Mutating a minibinder against a Burkholderiales STAS domain-containing protein

Target sequence: MYQPSTSLTFANARPALEAGLRAIAQGERAFDFGATTTVDSSAVAVLLAWQRAAKERGGSLVLHNLPANLASLLSLYDVAPLLETAPARADLPHH

Starting binder sequence: VKKELKKHLRQLLKNAKKFFKEYKKAKKNGSDSGSISFLSMMLEDSEYLYERFKRKFKRLRAASEEEDEEEEELEELIEEFESFLREIKKA

A model of the two together, with the target as the first chain:
Amino acid sequence: MYQPSTSLTFANARPALEAGLRAIAQGERAFDFGATTTVDSSAVAVLLAWQRAAKERGGSLVLHNLPANLASLLSLYDVAPLLETAPARADLPHH
Amino acid sequence: VKKELKKHLRQLLKNAKKFFKEYKKAKKNGSDSGSISFLSMMLEDSEYLYERFKRKFKRLRAASEEEDEEEEELEELIEEFESFLREIKKA
Repeated sequence: MYQPSTSLTFANARPALEAGLRAIAQGERAFDFGATTTVDSSAVAVLLAWQRAAKERGGSLVLHNLPANLASLLSLYDVAPLLETAPARADLPHH
Repeated sequence: VKKELKKHLRQLLKNAKKFFKEYKKAKKNGSDSGSISFLSMMLEDSEYLYERFKRKFKRLRAASEEEDEEEEELEELIEEFESFLREIKKA
């Protein structure tokens, strides 16, 4: 599972995009945002680029541990329906 | 809600303008194709996000029969974004 960094903003959009694209090219589809705390509109742009790359390869991303600030941005731009989020792990109750 | 829309549209425009500034510099300097591709992609996504934002704003405005100051400020930002998009298409 690929894990984006703590920041996903204009300042690091290029290295973030490239790292995620490499993970997708290697077959990763589950992205864990558990460490991500700082986002802006560039995060959404990078996410869309990642999703396009996954779709081009016959897959789709699943977003794990989506932070509330990023979820709000996805809702704001009306792109949440274009992205799949992992449900809470109800089948693993000790977490 | 209209305050949050205004804040995030302003952020989107600010970041898109920064991407475009770097795009123009990269083209002028003959930067590598990876830099051009990245910047082009960010600009395309910024425009896509703007178009989705615009549709959401139109729905909110249609649901409200009263204009207020926040709505007018949003419309001014939308015009600024439209002007920016015309500028990119000329470049």

All structures and binding effects described here were computed rather than measured.

The binder bearing L49I was predicted to engage the target more tightly than the starting sequence did. Ile49, in the second helix, met the same target residues as leucine had: Val44, Ala45, Leu48 and Tyr77. Its branched shape may have suited this hydrophobic patch, although the contacts alone did not explain the gain. This variant became the parent sequence.

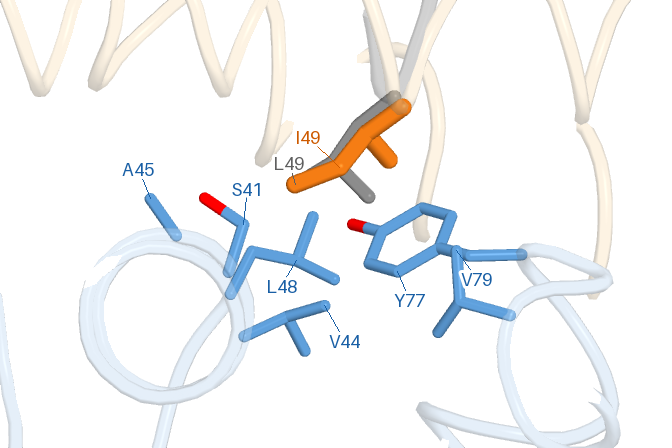
L49I near target Val44, Ala45, Leu48 and Tyr77, with the old side chain gray, the new one orange and target residues blue. These views use one predicted model apiece and draw its polar contacts as dashes; only those that persist from model to model count as bonds in the text.

With the parent sequence as the baseline, S35K, S46F and E51R left predicted affinity about level. Lys35 gave up serine's hydrogen bond to target Arg14, while Phe46 found new contacts with target Ser41, Ser42 and Ala45. Position 51 stayed off the interface. Gain and loss may have cancelled, and the parent was kept.

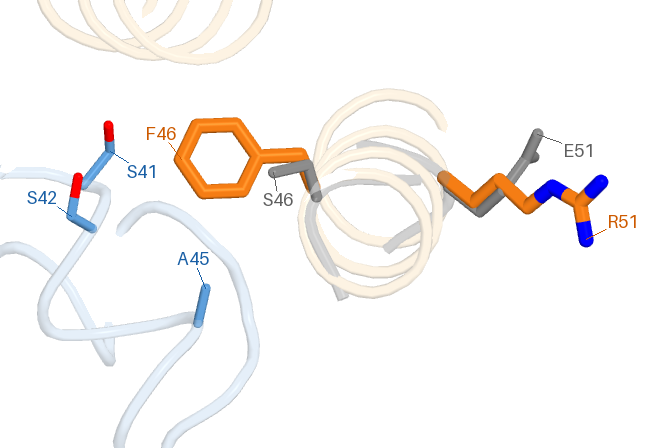
S46F and E51R, with target Ser41, Ser42 and Ala45.

G34D, I49W and K56G rendered the modelled binder far less sticky. The variant could not be placed reliably on the target, so its contacts were unknown. Tryptophan may have been too bulky for the Ile49 site, and glycine removed a lysine that had reached target Ser75 and Asp78.

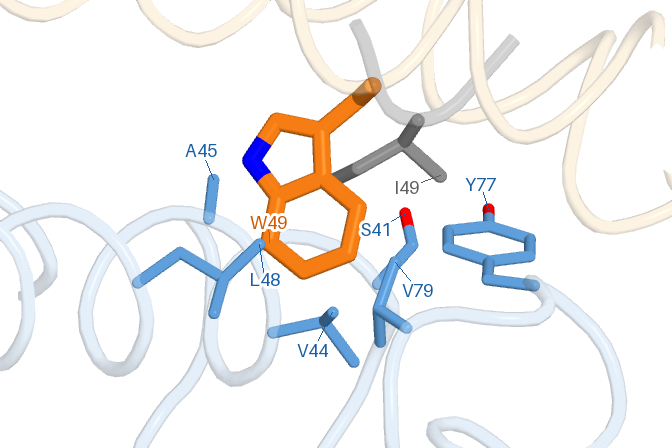
I49W, with target Val44, Ala45, Leu48 and Tyr77.

The variant bearing K18S, D45K and I49L was predicted to bind about as tightly as the parent, which stayed in place. Ser18 still touched target Phe10, and Leu49 lost target Leu48. Lys45 replaced a salt bridge to target Arg52 with a like-charge encounter, yet kept its contacts with target Ala45 and Leu48. The salt bridge therefore seemed dispensable in this combination.

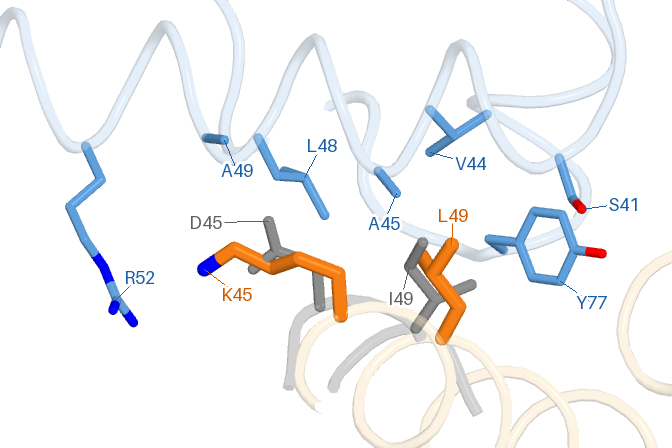
I49L and D45K, with target Val44, Ala45, Leu48 and Arg52.

Against the parent, F19I, M42A and Y48F lowered predicted affinity sharply. Ala42 no longer reached target Ala45 and Val46, and Ile19 held target Phe10 but lost Ser42. Phe48 preserved tyrosine's contacts with target Leu48 and Leu82, so the lost packing at positions 42 and 19 seemed the likelier cause.

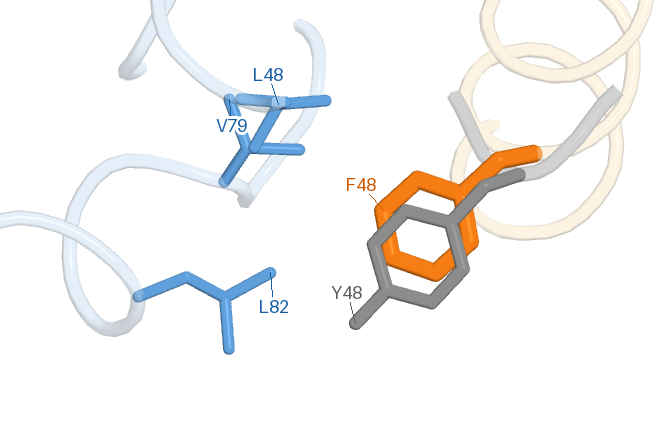
Y48F, with target Leu48, Val79 and Leu82.

L12Q, F38L and F53V made the binder far less sticky in the prediction. Gln12 hydrogen-bonded to target Ser41 but abandoned Tyr77. Leu38 shifted from target Ala13 toward Glu18, and Val53 touched target Tyr77 instead of Leu76. Each mutation reduced a hydrophobic surface, and their shares of the loss could not be separated.

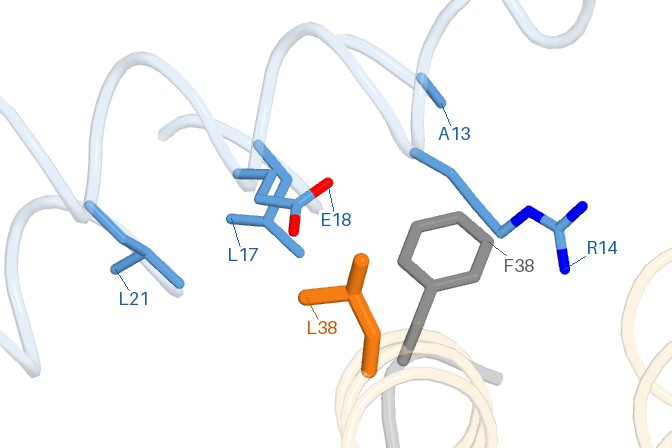
F38L, with target Ala13, Arg14, Leu17 and Glu18.

The binder bearing Q11E was expected to hold the target about as tightly as the parent, and was not adopted. Like glutamine, Glu11 lay against target Asp40 and hydrogen-bonded to the backbone of target Ser41. The added negative charge beside Asp40 carried no evident cost.

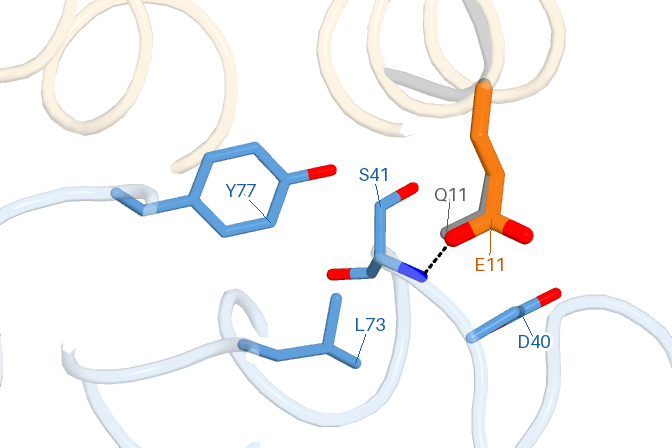
Q11E, with target Asp40 and Ser41.

Relative to the parent, E4Q, G34Q and F38I greatly reduced computed affinity. Gln4 and Gln34 only grazed the target. Ile38 lost the target Ala13 and Leu17 contacts made by phenylalanine, and binder Ser35 lost its hydrogen bond to target Arg14. As with leucine, an aliphatic side chain appeared to be a poor substitute for the ring.

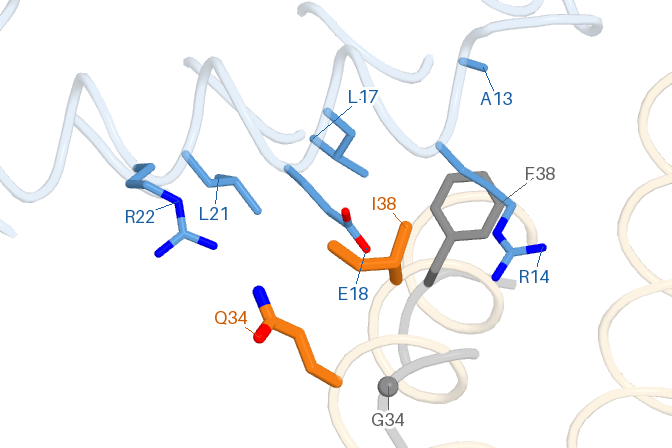
F38I and G34Q, with target Ala13, Arg14, Leu17 and Glu18.

R55K left the modelled binder no more or less sticky, and the parent was retained. Neither side chain made lasting contact with the target, and the swap preserved the positive charge.

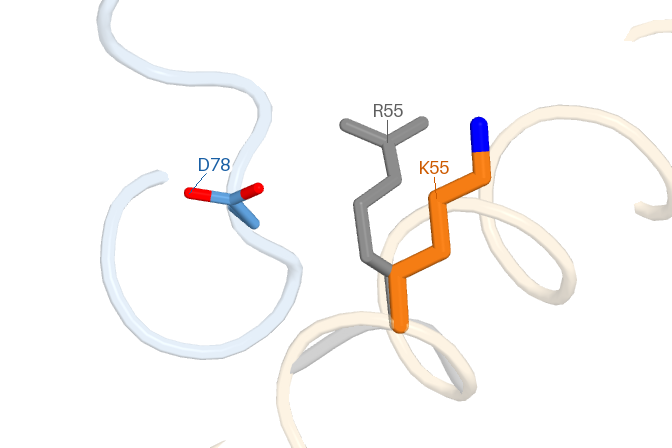
R55K, with target Asp78.

The variant bearing L5Q, D45E and S83A was predicted to bind more tightly, and became the parent sequence. The longer Glu45 kept the salt bridge to target Arg52 and the contacts with Ala45 and Leu48, while also settling against target Ala49 and Arg52. Gln5 touched target Leu76 as leucine had, and Ala83 lay away from the interface. Glutamate's reach was a plausible explanation, but it was not tested alone.

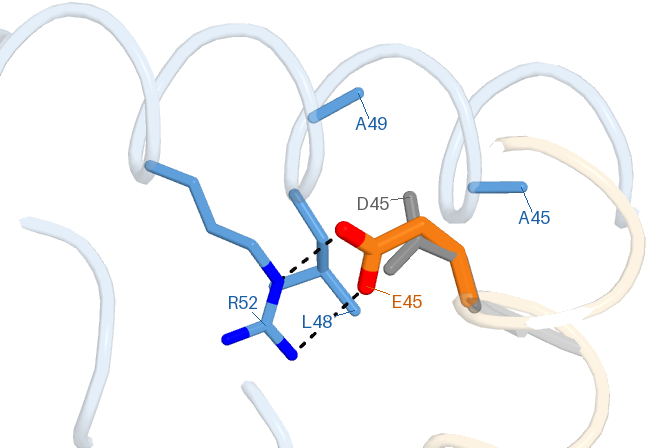
D45E, with target Ala45, Leu48, Ala49 and Arg52.

With the new parent as the baseline, L12V, N15D and S35T cut predicted affinity steeply. The shorter Val12 lost target Ser41. Asp15 kept hydrogen bonds to target Ser41 and Ser42, but faced target Asp40 with a like charge where asparagine had hydrogen-bonded. Thr35 still bonded to target Arg14, which suggested that the trouble lay in the first helix.

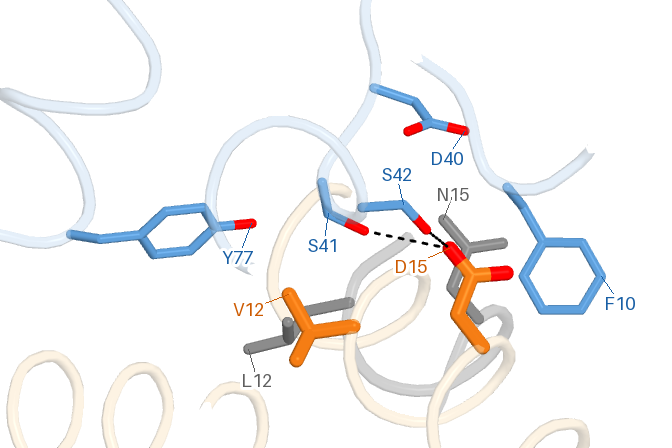
N15D and L12V, with target Phe10, Asp40, Ser41, Ser42 and Tyr77.

K17R did not appreciably alter the binder's predicted stickiness and was not kept. Position 17, in the first helix, had no steady partner on the target before or after.

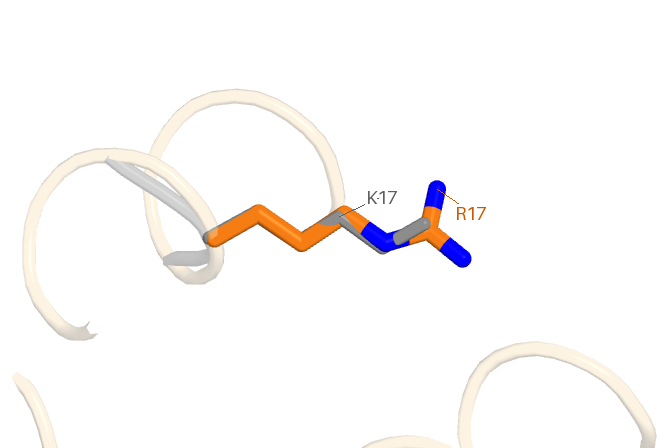
K17R, with no target residue close enough to be drawn.

The binder bearing E4P, F19Y and D32E was computed to engage the target about as tightly as the parent, which again stood. Tyr19 remained against target Phe10 and traded the Ala13 contact for a hydrogen bond to target Ser42, while binder Asn15 lost its own bond to that serine. Glu32, in a loop, formed a salt bridge with target Arg14, and Pro4 remained peripheral. The new polar contacts brought no net benefit.

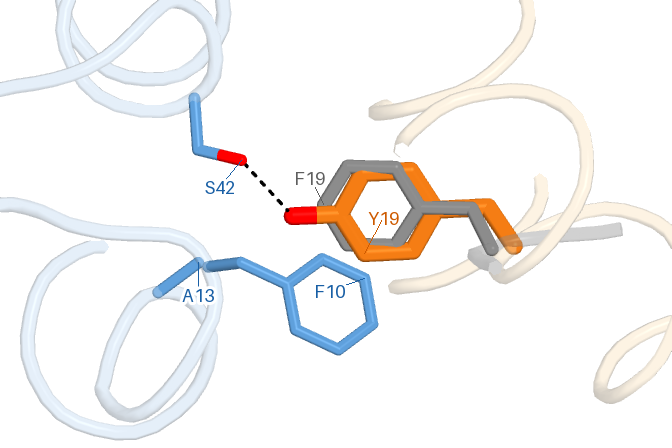
F19Y, with target Phe10, Ala13 and Ser42.

Compared with the parent, L12M, F19L and E45N lowered predicted affinity. Met12 preserved leucine's contacts, but Leu19 lost target Ala13. Asn45 replaced the salt bridge to target Arg52 with a hydrogen bond and no longer reached target Leu48 or Ala49. Since lysine had been tolerated there, lost packing may have mattered more than lost charge.

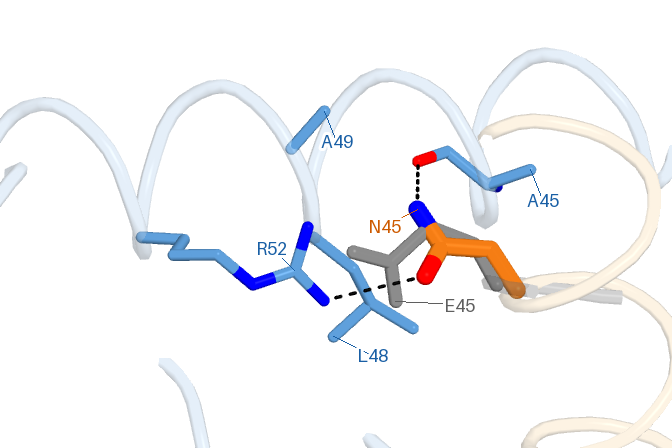
E45N, with target Ala45, Leu48, Ala49 and Arg52.

F19Y, I49E and R52N rendered the binder far less sticky in the model. Glu49 put a charge into the hydrophobic patch and lost target Leu48. Binder Asn52 gave up arginine's salt bridge to target Asp78 and its contact with Leu82. F19Y had already appeared in a neutral variant, so the other mutations were the likelier causes.

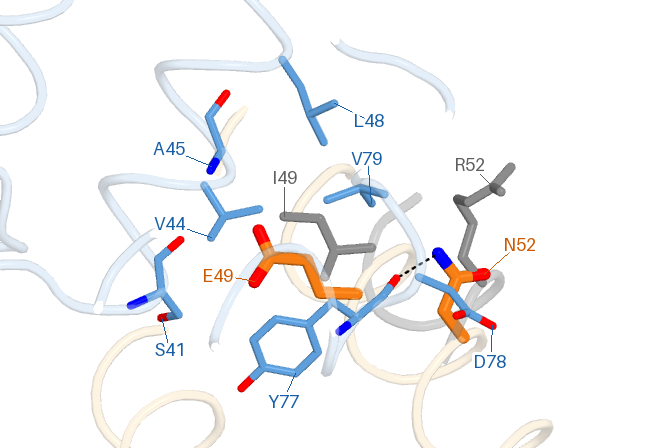
I49E and R52N, with target Val44, Leu48, Tyr77 and Asp78.

The variant bearing L9W, L12S and F38Y was predicted to bind far less tightly than the parent. Trp9, like leucine, only brushed target Tyr77. Tyr38 kept phenylalanine's contacts and added a hydrogen bond to the backbone of target Arg14. The small Ser12 lost target Ser41, again pointing to position 12, though a cost from either aromatic mutation could not be excluded.

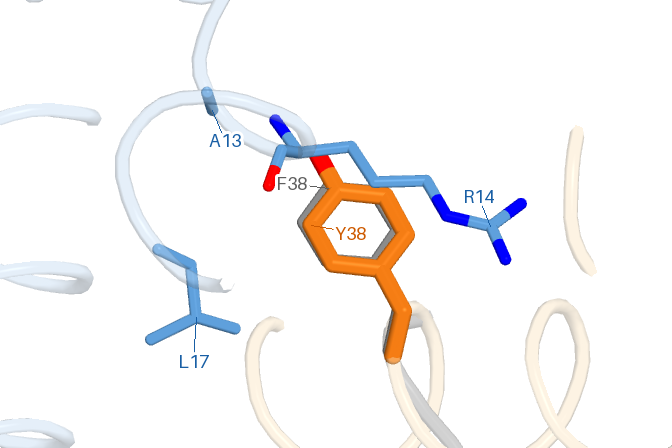
F38Y, with target Ala13, Arg14 and Leu17.

With the parent as the baseline, Q11E, L74I and I88V raised predicted affinity, and all were carried forward. Glu11 reproduced glutamine's contacts with target Asp40 and Ser41, and had been neutral alone in the earlier parent. Ile74 and Val88, in the third helix, had no steady target contacts. They may have adjusted the binder's own packing, but the interface did not explain the gain.

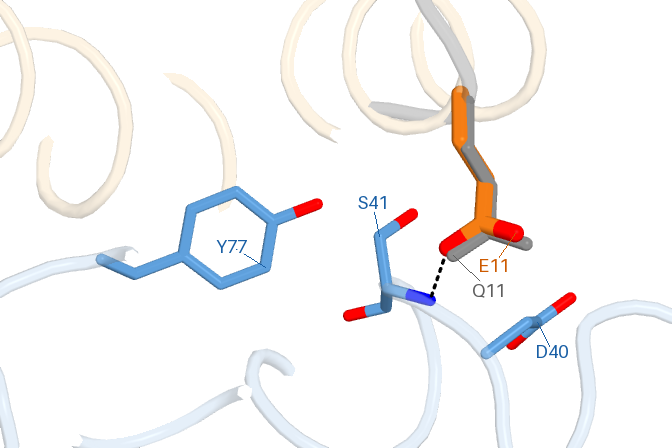
Q11E, with target Asp40, Ser41 and Tyr77.

This variant was the best overall, with a confidently modelled interface and predicted binding far better than that of the start. It carried L5Q, Q11E, D45E, L49I, L74I, S83A and I88V.

Final binder sequence: VKKEQKKHLRELLKNAKKFFKEYKKAKKNGSDSGSISFLSMMLEESEYIYERFKRKFKRLRAASEEEDEEEEEIEELIEEFEAFLREVKKA

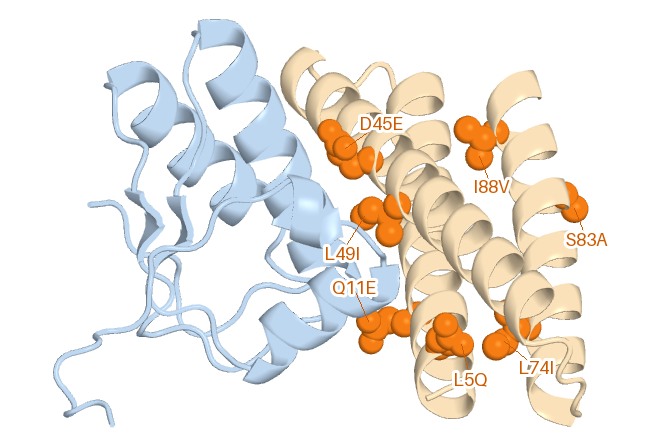
The final complex, with the target pale blue, the binder pale orange and side chains that differ from the start as orange spheres.

The predictions favored hydrophobic side chains of well-matched size along the binder's first two helices: Leu12 against target Ser41 and Tyr77, an aromatic residue at 19 against Phe10, Phe38 against Ala13, Arg14 and Leu17, Met42 against Ala45 and Val46, and Ile49 against Val44, Ala45, Leu48 and Tyr77. Among polar residues, they favored a neutral Asn15 beside target Asp40, a long Glu45 reaching target Arg52, and binder Arg52 paired with target Asp78. They disfavored shrinking the hydrophobic anchors, placing great bulk or charge at 49, and putting an acid at 15, while conservative swaps at 11, 17 and 55 made little difference. Most mutations were tested in groups, so the preferences at the anchoring positions remained largely inferences.